Recognition of a Catenibacterium DNA-binding protein by an antibody Fv

The target is a DNA-binding protein from Catenibacterium, or possibly one domain of it, with this sequence: MNSQTNSLKMLTREETSKLLNTSLNTLDMLREVGVLKAIKIGKNYMYSQFAIKQFQLDYEGYELSNLVTITNSYKQVSTLEKGRN

Its site is largely helical, with adjoining loops, and mixes nonpolar side chains with polar and charged ones. The antibody Fv starts as: VH: EVKLEESGGGLVQPGGSMKLSCAASGFNFSKTLFDWVRQSPEKGLEWVAEIRYSKNIIATNYAESVKGRFTISRDDSRSVVYLQMNNLKPEDTGIYYCTGEGSEYWGQGTTLTVSS VL: DIVLTQSPASLAVSLGQRATISCRASESVDLNEVKLLNWFQQKAGQPPKFLIYAASNLHSGVPARFSGSGSGTDFSLIIHPVEEDDTAVYFCQQNNLDSATFGGGTKLEIK

Computed backbone of the complex, before any changes:
Amino acid sequence: MNSQTNSLKMLTREETSKLLNTSLNTLDMLREVGVLKAIKIGKNYMYSQFAIKQFQLDYEGYELSNLVTITNSYKQVSTLEKGRN
Amino acid sequence: EVKLEESGGGLVQPGGSMKLSCAASGFNFSKTLFDWVRQSPEKGLEWVAEIRYSKNIIATNYAESVKGRFTISRDDSRSVVYLQMNNLKPEDTGIYYCTGEGSEYWGQGTTLTVSS
Amino acid sequence: DIVLTQSPASLAVSLGQRATISCRASESVDLNEVKLLNWFQQKAGQPPKFLIYAASNLHSGVPARFSGSGSGTDFSLIIHPVEEDDTAVYFCQQNNLDSATFGGGTKLEIK
Repeated sequence: MNSQTNSLKMLTREETSKLLNTSLNTLDMLREVGVLKAIKIGKNYMYSQFAIKQFQLDYEGYELSNLVTITNSYKQVSTLEKGRN
Repeated sequence: EVKLEESGGGLVQPGGSMKLSCAASGFNFSKTLFDWVRQSPEKGLEWVAEIRYSKNIIATNYAESVKGRFTISRDDSRSVVYLQMNNLKPEDTGIYYCTGEGSEYWGQGTTLTVSS
Repeated sequence: DIVLTQSPASLAVSLGQRATISCRASESVDLNEVKLLNWFQQKAGQPPKFLIYAASNLHSGVPARFSGSGSGTDFSLIIHPVEEDDTAVYFCQQNNLDSATFGGGTKLEIK
């Protein structure tokens, strides 16, 4: 099996929830805040493996237990570049 | 169990200096957003300063009313957040709260009085 | 900065009735799909306590008689039914990526 072919698979909401060992509701909050990027394909949000990996790297050690902590962690990790100026 | 405990408040004359401390326990300290928020009868609740970890640097931000006079800092080895306040003015009088995780957690507050 | 205007400044409500507290933001408080408008309760001699985050989500341990809603720049905290323990000052807060600001507070009393 070529692992690069498997790396192009887009994961469903359910697959991503299982992969991250979190609830569907928590996954939705991560997407809604912008912590985990998704692509809406048709009616469904799909998650690239790259987006999942980037999320794991960026948020290691940060608190993501509820919408408050997810929002605060997003603020901490996001690069604040106001107008690139 | 998380806990925030402020100390260092008191009476100071205008133009004086004071340093507040906030002992934080139960947090992942290095990656927790901490703030100082003050409260007075005249102005209500007013955000003062924040300190956070972002992209391998410690970042700070300040309310306009305190820029250049106040400095927020931290000591990760002791799990303490500080607020150094210089050139104090009567309008700086109030209860100073340390908050964690974007105001999710609050300490009991320490009172600063700036008066002649 | 975003200005939050609360109304009324004080409110007296009969036990068991409905209390409605308003907070109006001078501009959007959105972060992506989330409305970053929080509510706090402060009882005399105590620090503020987190009640509601992101307009409508109850913080852990907050009774279901508290609820929040909002559309655009207009937000409401609703307490129904009001109990004696609800005597406090209530603050809204916006906490966007740049700054945090608080409303002026609304004092709730039980008549």

Numbering is sequential along each chain rather than by an antibody scheme. All structures and effects on binding are computed, not measured, and reflect how a predictive model judges the interface. Each candidate is made from, and compared with, the template, meaning the best design so far.

Heavy-chain S54A + light-chain L31D + light-chain L36I gives a poorer predicted binder. In the template, the serine hydrogen-bonds to the backbone of target Q76, while the leucines rest on target Y74 and T71, respectively. The candidate cannot be placed reliably, so the cost of removing a hydroxyl or putting charge beside an aromatic ring is only an inference.

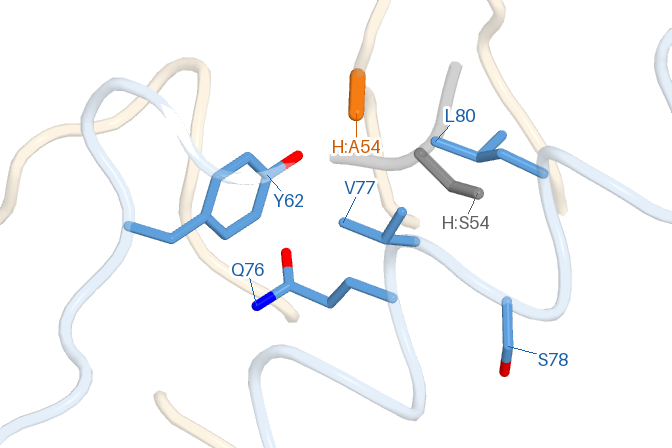
Heavy-chain S54A near target Q76 and L80, with the old side chain gray, the new one orange and target residues blue. Here and below, any dashes link polar atoms that lie close in one sampled model; the text follows the consensus of the predictions, so the two can differ.

With heavy-chain Y53W + light-chain N96G, the predicted effect is neutral. Tryptophan only grazes target Y62 and Q76, losing the tyrosine's backbone hydrogen bond to Y62. Glycine keeps the bond to target K75, which needs no side chain. The template stays.

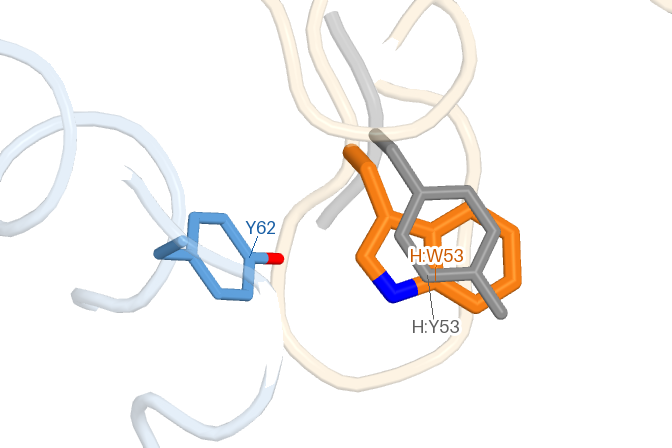
Heavy-chain Y53W beside target Y62.

Heavy-chain K31Y + heavy-chain E104M makes the modelled interaction stronger and becomes the template. Tyrosine gives up lysine's hydrogen bond to the backbone of target E60 but still lies against G61 and Y62 and bonds through its backbone to Q76. Methionine replaces glutamate against target V68. A broad ring on the loop and an uncharged partner for valine are both plausible gains, though neither is isolated. Target K75 also trades a salt bridge with heavy-chain E50 for a hydrogen bond to the backbone of light-chain N95.

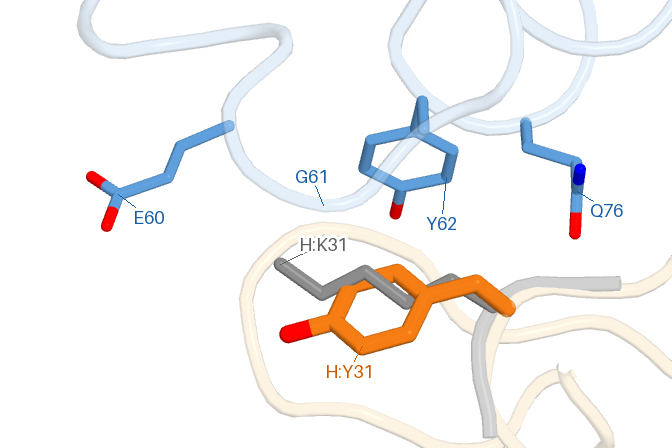
Heavy-chain K31Y among target E60, G61, Y62 and Q76.

Light-chain E33Q + light-chain N57Y leaves predicted binding about the same and is not kept. Glutamine loses the salt bridge to target R31 but also removes a like charge near target E32, changes that may cancel. Tyrosine reaches target M29 and L67, where asparagine only brushes L67.

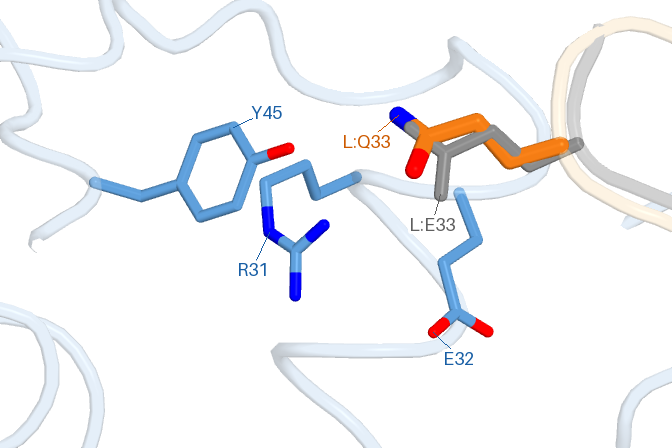
Light-chain E33Q near target R31, E32 and Y45.

The predicted effect of heavy-chain Y31L + light-chain N32L is strongly negative. The mutations remove the ring lying on target G61 and Y62 and the amide bonded to the backbone of target V33. Either loss could matter, but no dependable model of the new complex emerges.

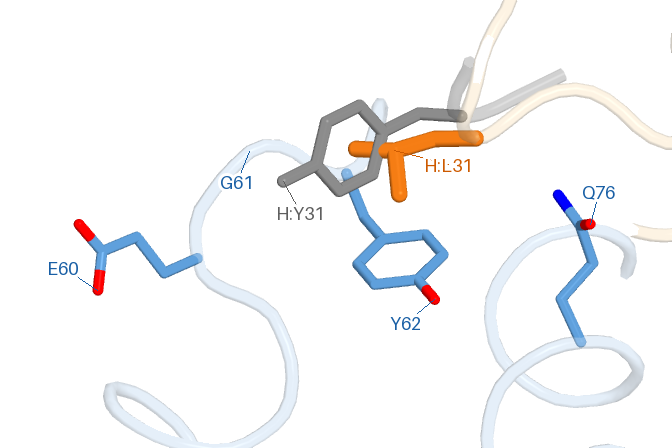
Heavy-chain Y31L beside target G61 and Y62.

Heavy-chain R52Q + light-chain L31K is a far poorer predicted binder. The template sets arginine against target Q76 and leucine against target Y74. The new contacts are uncertain, although a charged replacement for that leucine is again a suspect.

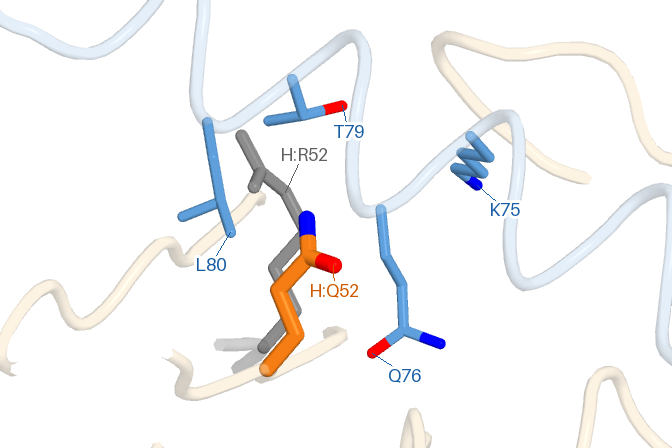
Heavy-chain R52Q near target K75, Q76 and T79.

For heavy-chain L33T + heavy-chain E50Y, the modelled interaction holds about level, and the template stands. Threonine replaces leucine's packing against target Q76 with hydrogen bonding, and tyrosine reaches target T79 where glutamate has no lasting partner. The antibody shifts, gaining some contacts and shedding others, including the heavy-chain Y53 bond to target Y62. The exchanges appear to balance.

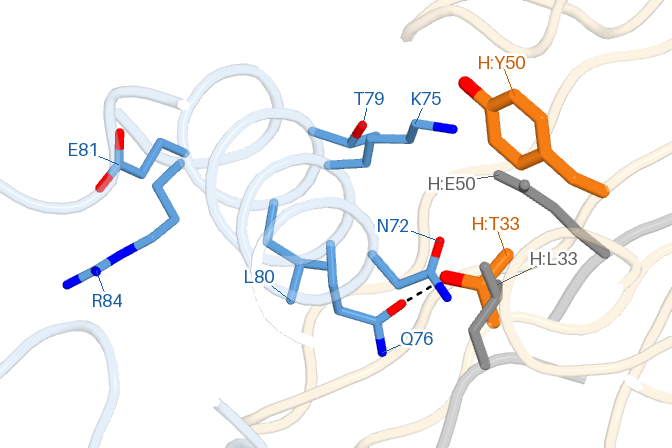
Heavy-chain L33T + heavy-chain E50Y around target K75, Q76 and T79.

Heavy-chain D35G + light-chain Y53L + light-chain D98E weakens the modelled interaction. Leucine meets target L67 and V68 as tyrosine does. Heavy-chain position 35 has no persistent target contact in either form, and light-chain position 98 loses only glancing contact with target K82 and N85. Nearby polar contacts rearrange, but none of this clearly explains the decline.

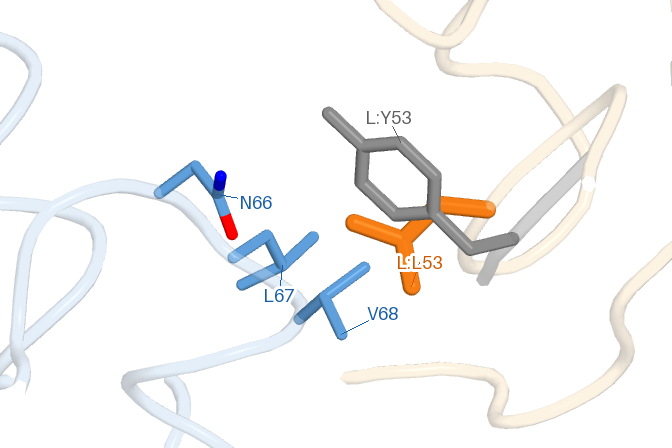
Light-chain Y53L beside target N66, L67 and V68.

Heavy-chain R52T + light-chain N96Q has little predicted effect and is set aside. Threonine preserves arginine's contact with target Q76, suggesting that a positive charge is dispensable here. Glutamine turns a marginal contact with target K75 into a backbone hydrogen bond, while light-chain N95 loses its own.

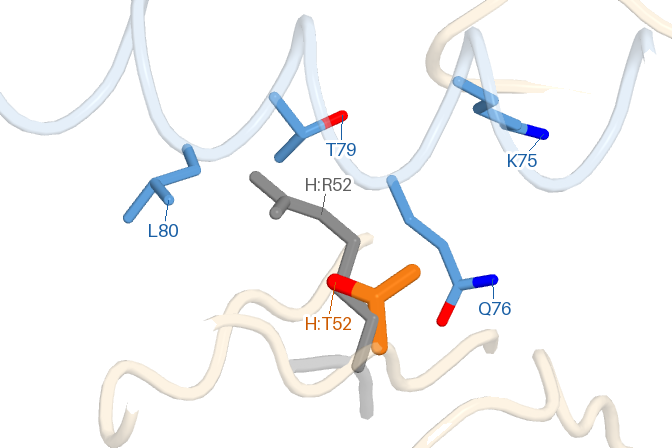
Heavy-chain R52T near target K75 and Q76.

With heavy-chain R52N + heavy-chain Y53H + heavy-chain S54I, the predicted effect is negative. Asparagine still touches target Q76, but histidine loses the backbone hydrogen bond to target Y62. Isoleucine exchanges serine's bond to target Q76 for packing against Q76 and L80, which may not repay the lost polar contacts.

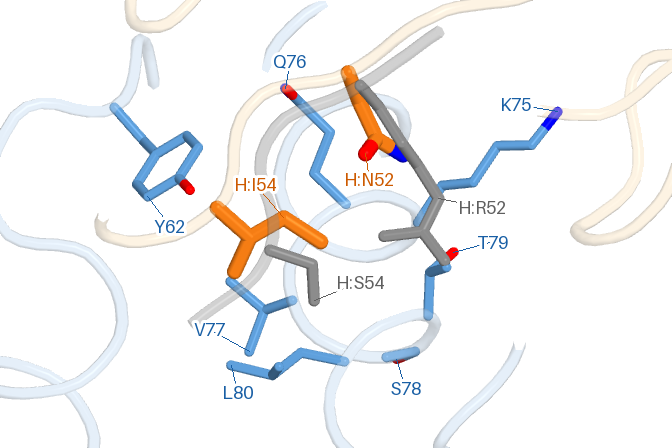
Heavy-chain S54I + heavy-chain R52N among target Y62, Q76 and L80.

Heavy-chain R52Q + light-chain E33N + light-chain D98R yields a poorer predicted binder. Glutamine stays on target Q76 and adds a hydrogen bond to T79, but asparagine forfeits the salt bridge to target R31. The new arginine, at an already marginal position, finds no stable partner. Heavy-chain Y53 and S54 lose their hydrogen bonds as well, so the cost may be spread over both chains.

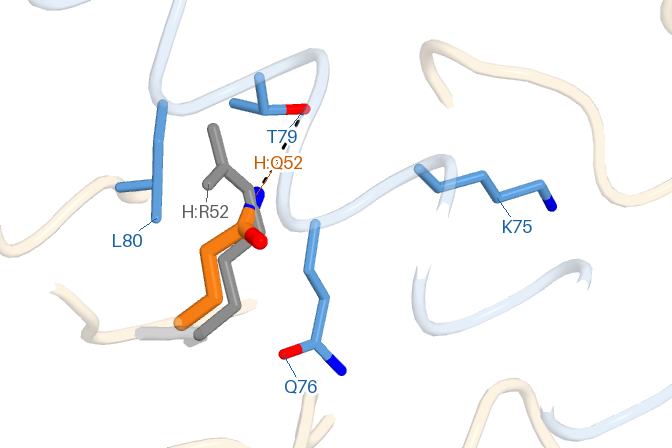
Heavy-chain R52Q beside target Q76, T79 and L80.

On introducing heavy-chain K55Y + light-chain L31Q + light-chain T101V, the modelled interaction gets much weaker. The template's lysine forms a salt bridge with target D58, its leucine covers target Y74, and its threonine makes no regular contact. The first two mutations are therefore the likelier causes, though the candidate's position on the target is unresolved.

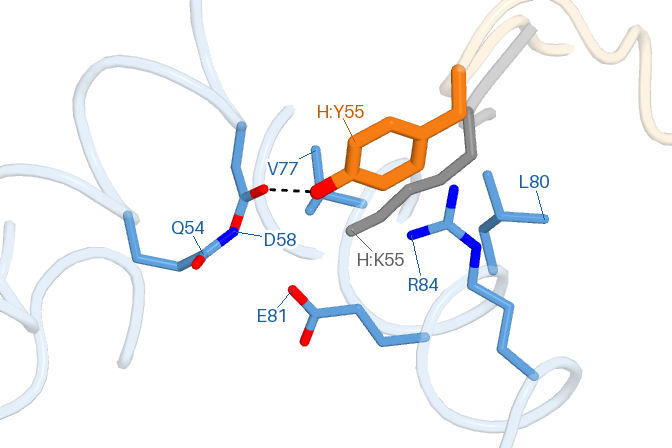
Heavy-chain K55Y near target D58, V77 and L80.

Heavy-chain M104A + light-chain N95T + light-chain T101V is about as good a predicted binder as the template, which remains. Alanine scarcely reaches target V68, threonine drops asparagine's hydrogen bonds to target K75, and valine stays out of contact. A new bond from light-chain N32 to target Y74 may compensate, or the lost contacts may be worth little.

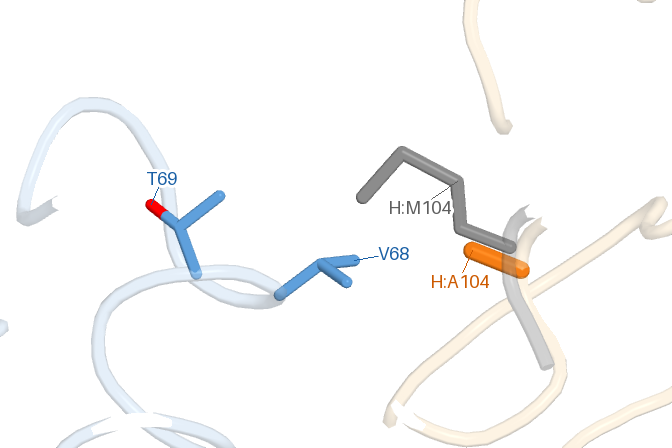
Heavy-chain M104A beside target V68 and T69.

Heavy-chain Y53K + light-chain Y53F + light-chain N57Y has a positive predicted effect and is carried forward. Lysine retains the backbone hydrogen bond to target Y62. Phenylalanine keeps target L67 and V68 and adds T71, while the new tyrosine settles against L67. Fuller aromatic cover of this largely nonpolar patch is a reasonable explanation, although N57Y brings no net gain in its earlier pairing. Elsewhere, heavy-chain R52 bonds to the backbone of target K75 and heavy-chain I57 meets target L80, while heavy-chain N28 and S54 lose their hydrogen bonds.

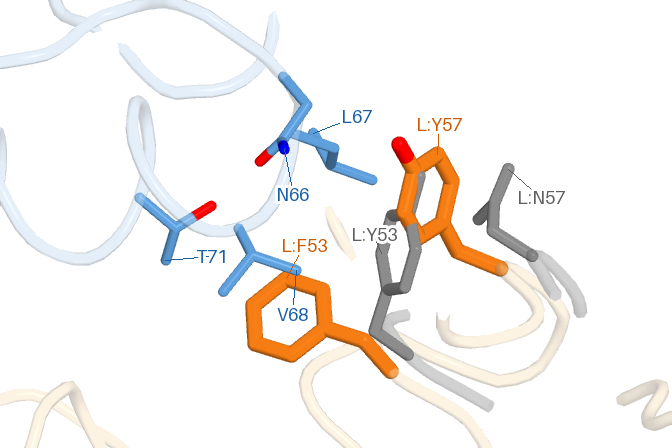
Light-chain Y53F + light-chain N57Y near target L67, V68 and T71.

Heavy-chain S54A + heavy-chain E101L + light-chain N96T is a better predicted binder and takes over as the template. By this stage the serine lies against target L80 without its former hydrogen bond, so alanine plausibly suits that nonpolar neighbour at little cost. Leucine packs against target N72 in place of glutamate's backbone hydrogen bond, and threonine, like asparagine, only skims target K75. Heavy-chain I57 also gains target T79. No single mutation can be credited.

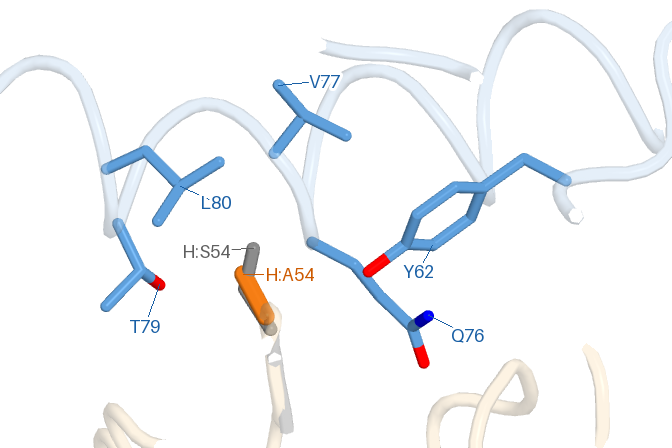
Heavy-chain S54A near target Q76, T79 and L80.

For heavy-chain Y31K + light-chain N32F + light-chain F53Y, the predicted effect is sharply negative. Lysine recovers its bond to the backbone of target E60, but the restored tyrosine loses target T71. Phenylalanine lies against target V33, G34 and Y74, yet cannot reproduce asparagine's hydrogen bonds to V33 and Y74. Heavy-chain L33 and K53 also lose backbone bonds to target Q76 and Y62, suggesting a poorer fit across the site.

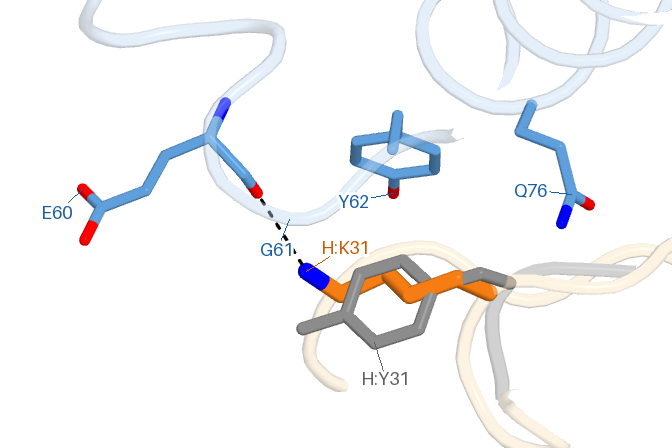
Heavy-chain Y31K among target E60, G61, Y62 and Q76.

Light-chain L31F + light-chain N32G + light-chain F53Y makes the modelled interaction far weaker. The mutations enlarge the side chain on target Y74, delete the amide bonded to target V33 and Y74, and return a hydroxyl to the ring on target L67, V68 and T71. Without a trustworthy structure, the new contacts are unknown.

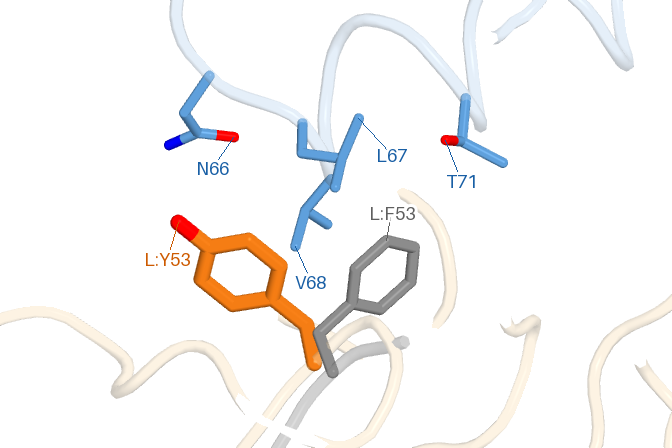
Light-chain F53Y beside target L67, V68 and T71.

Heavy-chain Y31I + light-chain L31Y + light-chain Y57F produces a much poorer predicted binder. The original residues rest on the target's G61 and Y62 loop, Y74 and L67, respectively, and their replacements cannot be located with confidence. Losing the ring on the loop or crowding Y74 could be responsible.

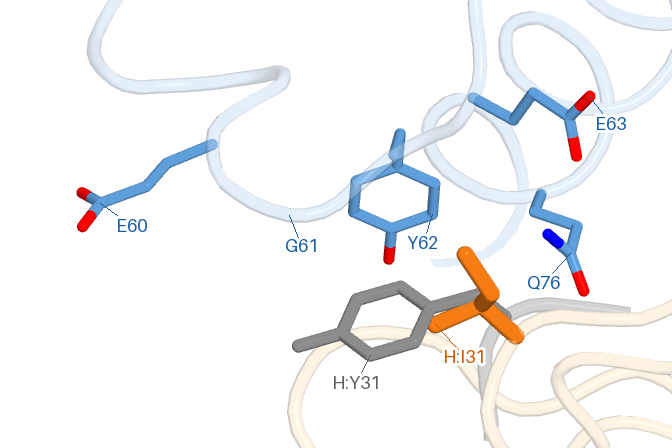
Heavy-chain Y31I near target G61, Y62 and Q76.

The best design overall carries K31Y + Y53K + S54A + E101L + E104M in the heavy chain and Y53F + N57Y + N96T in the light chain. It is a far better predicted binder than the start, with an interface modelled at moderate confidence. Its sequence is: VH: EVKLEESGGGLVQPGGSMKLSCAASGFNFSYTLFDWVRQSPEKGLEWVAEIRKAKNIIATNYAESVKGRFTISRDDSRSVVYLQMNNLKPEDTGIYYCTGLGSMYWGQGTTLTVSS VL: DIVLTQSPASLAVSLGQRATISCRASESVDLNEVKLLNWFQQKAGQPPKFLIFAASYLHSGVPARFSGSGSGTDFSLIIHPVEEDDTAVYFCQQNTLDSATFGGGTKLEIK

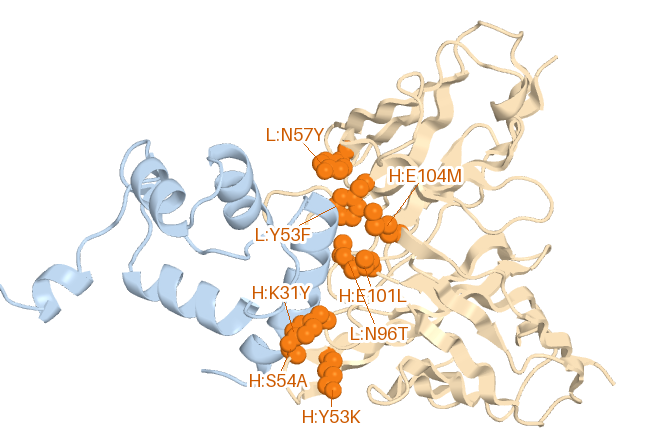
The whole final complex, with the target pale blue, the binder pale orange and side chains that differ from the start as orange spheres.

The predictions favor nonpolar cover for target L67, V68 and T71, supplied by light-chain L36, F50, F53 and Y57 and heavy-chain M104, although alanine is tolerated at the last position. They also favor uncharged side chains further along the helix, with heavy-chain L101 against target N72 and heavy-chain A54 and I57 around target L80. Heavy-chain residues 31 to 33 hold target Q76 through backbone hydrogen bonds, with tyrosine preferred at 31 over target G61 and Y62. Heavy-chain R52 engages target K75 and Q76, and heavy-chain K53 bonds through its backbone to target Y62; both positions accept some variety.

On the other side, the predictions favor keeping light-chain L31 as a medium-sized aliphatic partner for target Y74, and light-chain N32 as a small amide bonding to target V33 and Y74. Light-chain E33 pairs with target R31, though glutamine appears tolerable there. Every candidate that replaces light-chain L31, whether with a charged, polar or aromatic residue, loses a reliable binding geometry. Every one that replaces light-chain N32 or heavy-chain Y31, or returns light-chain F53 to tyrosine, is a far poorer predicted binder. These mutations always come with others, so their individual costs remain inferred, but they are the first to avoid.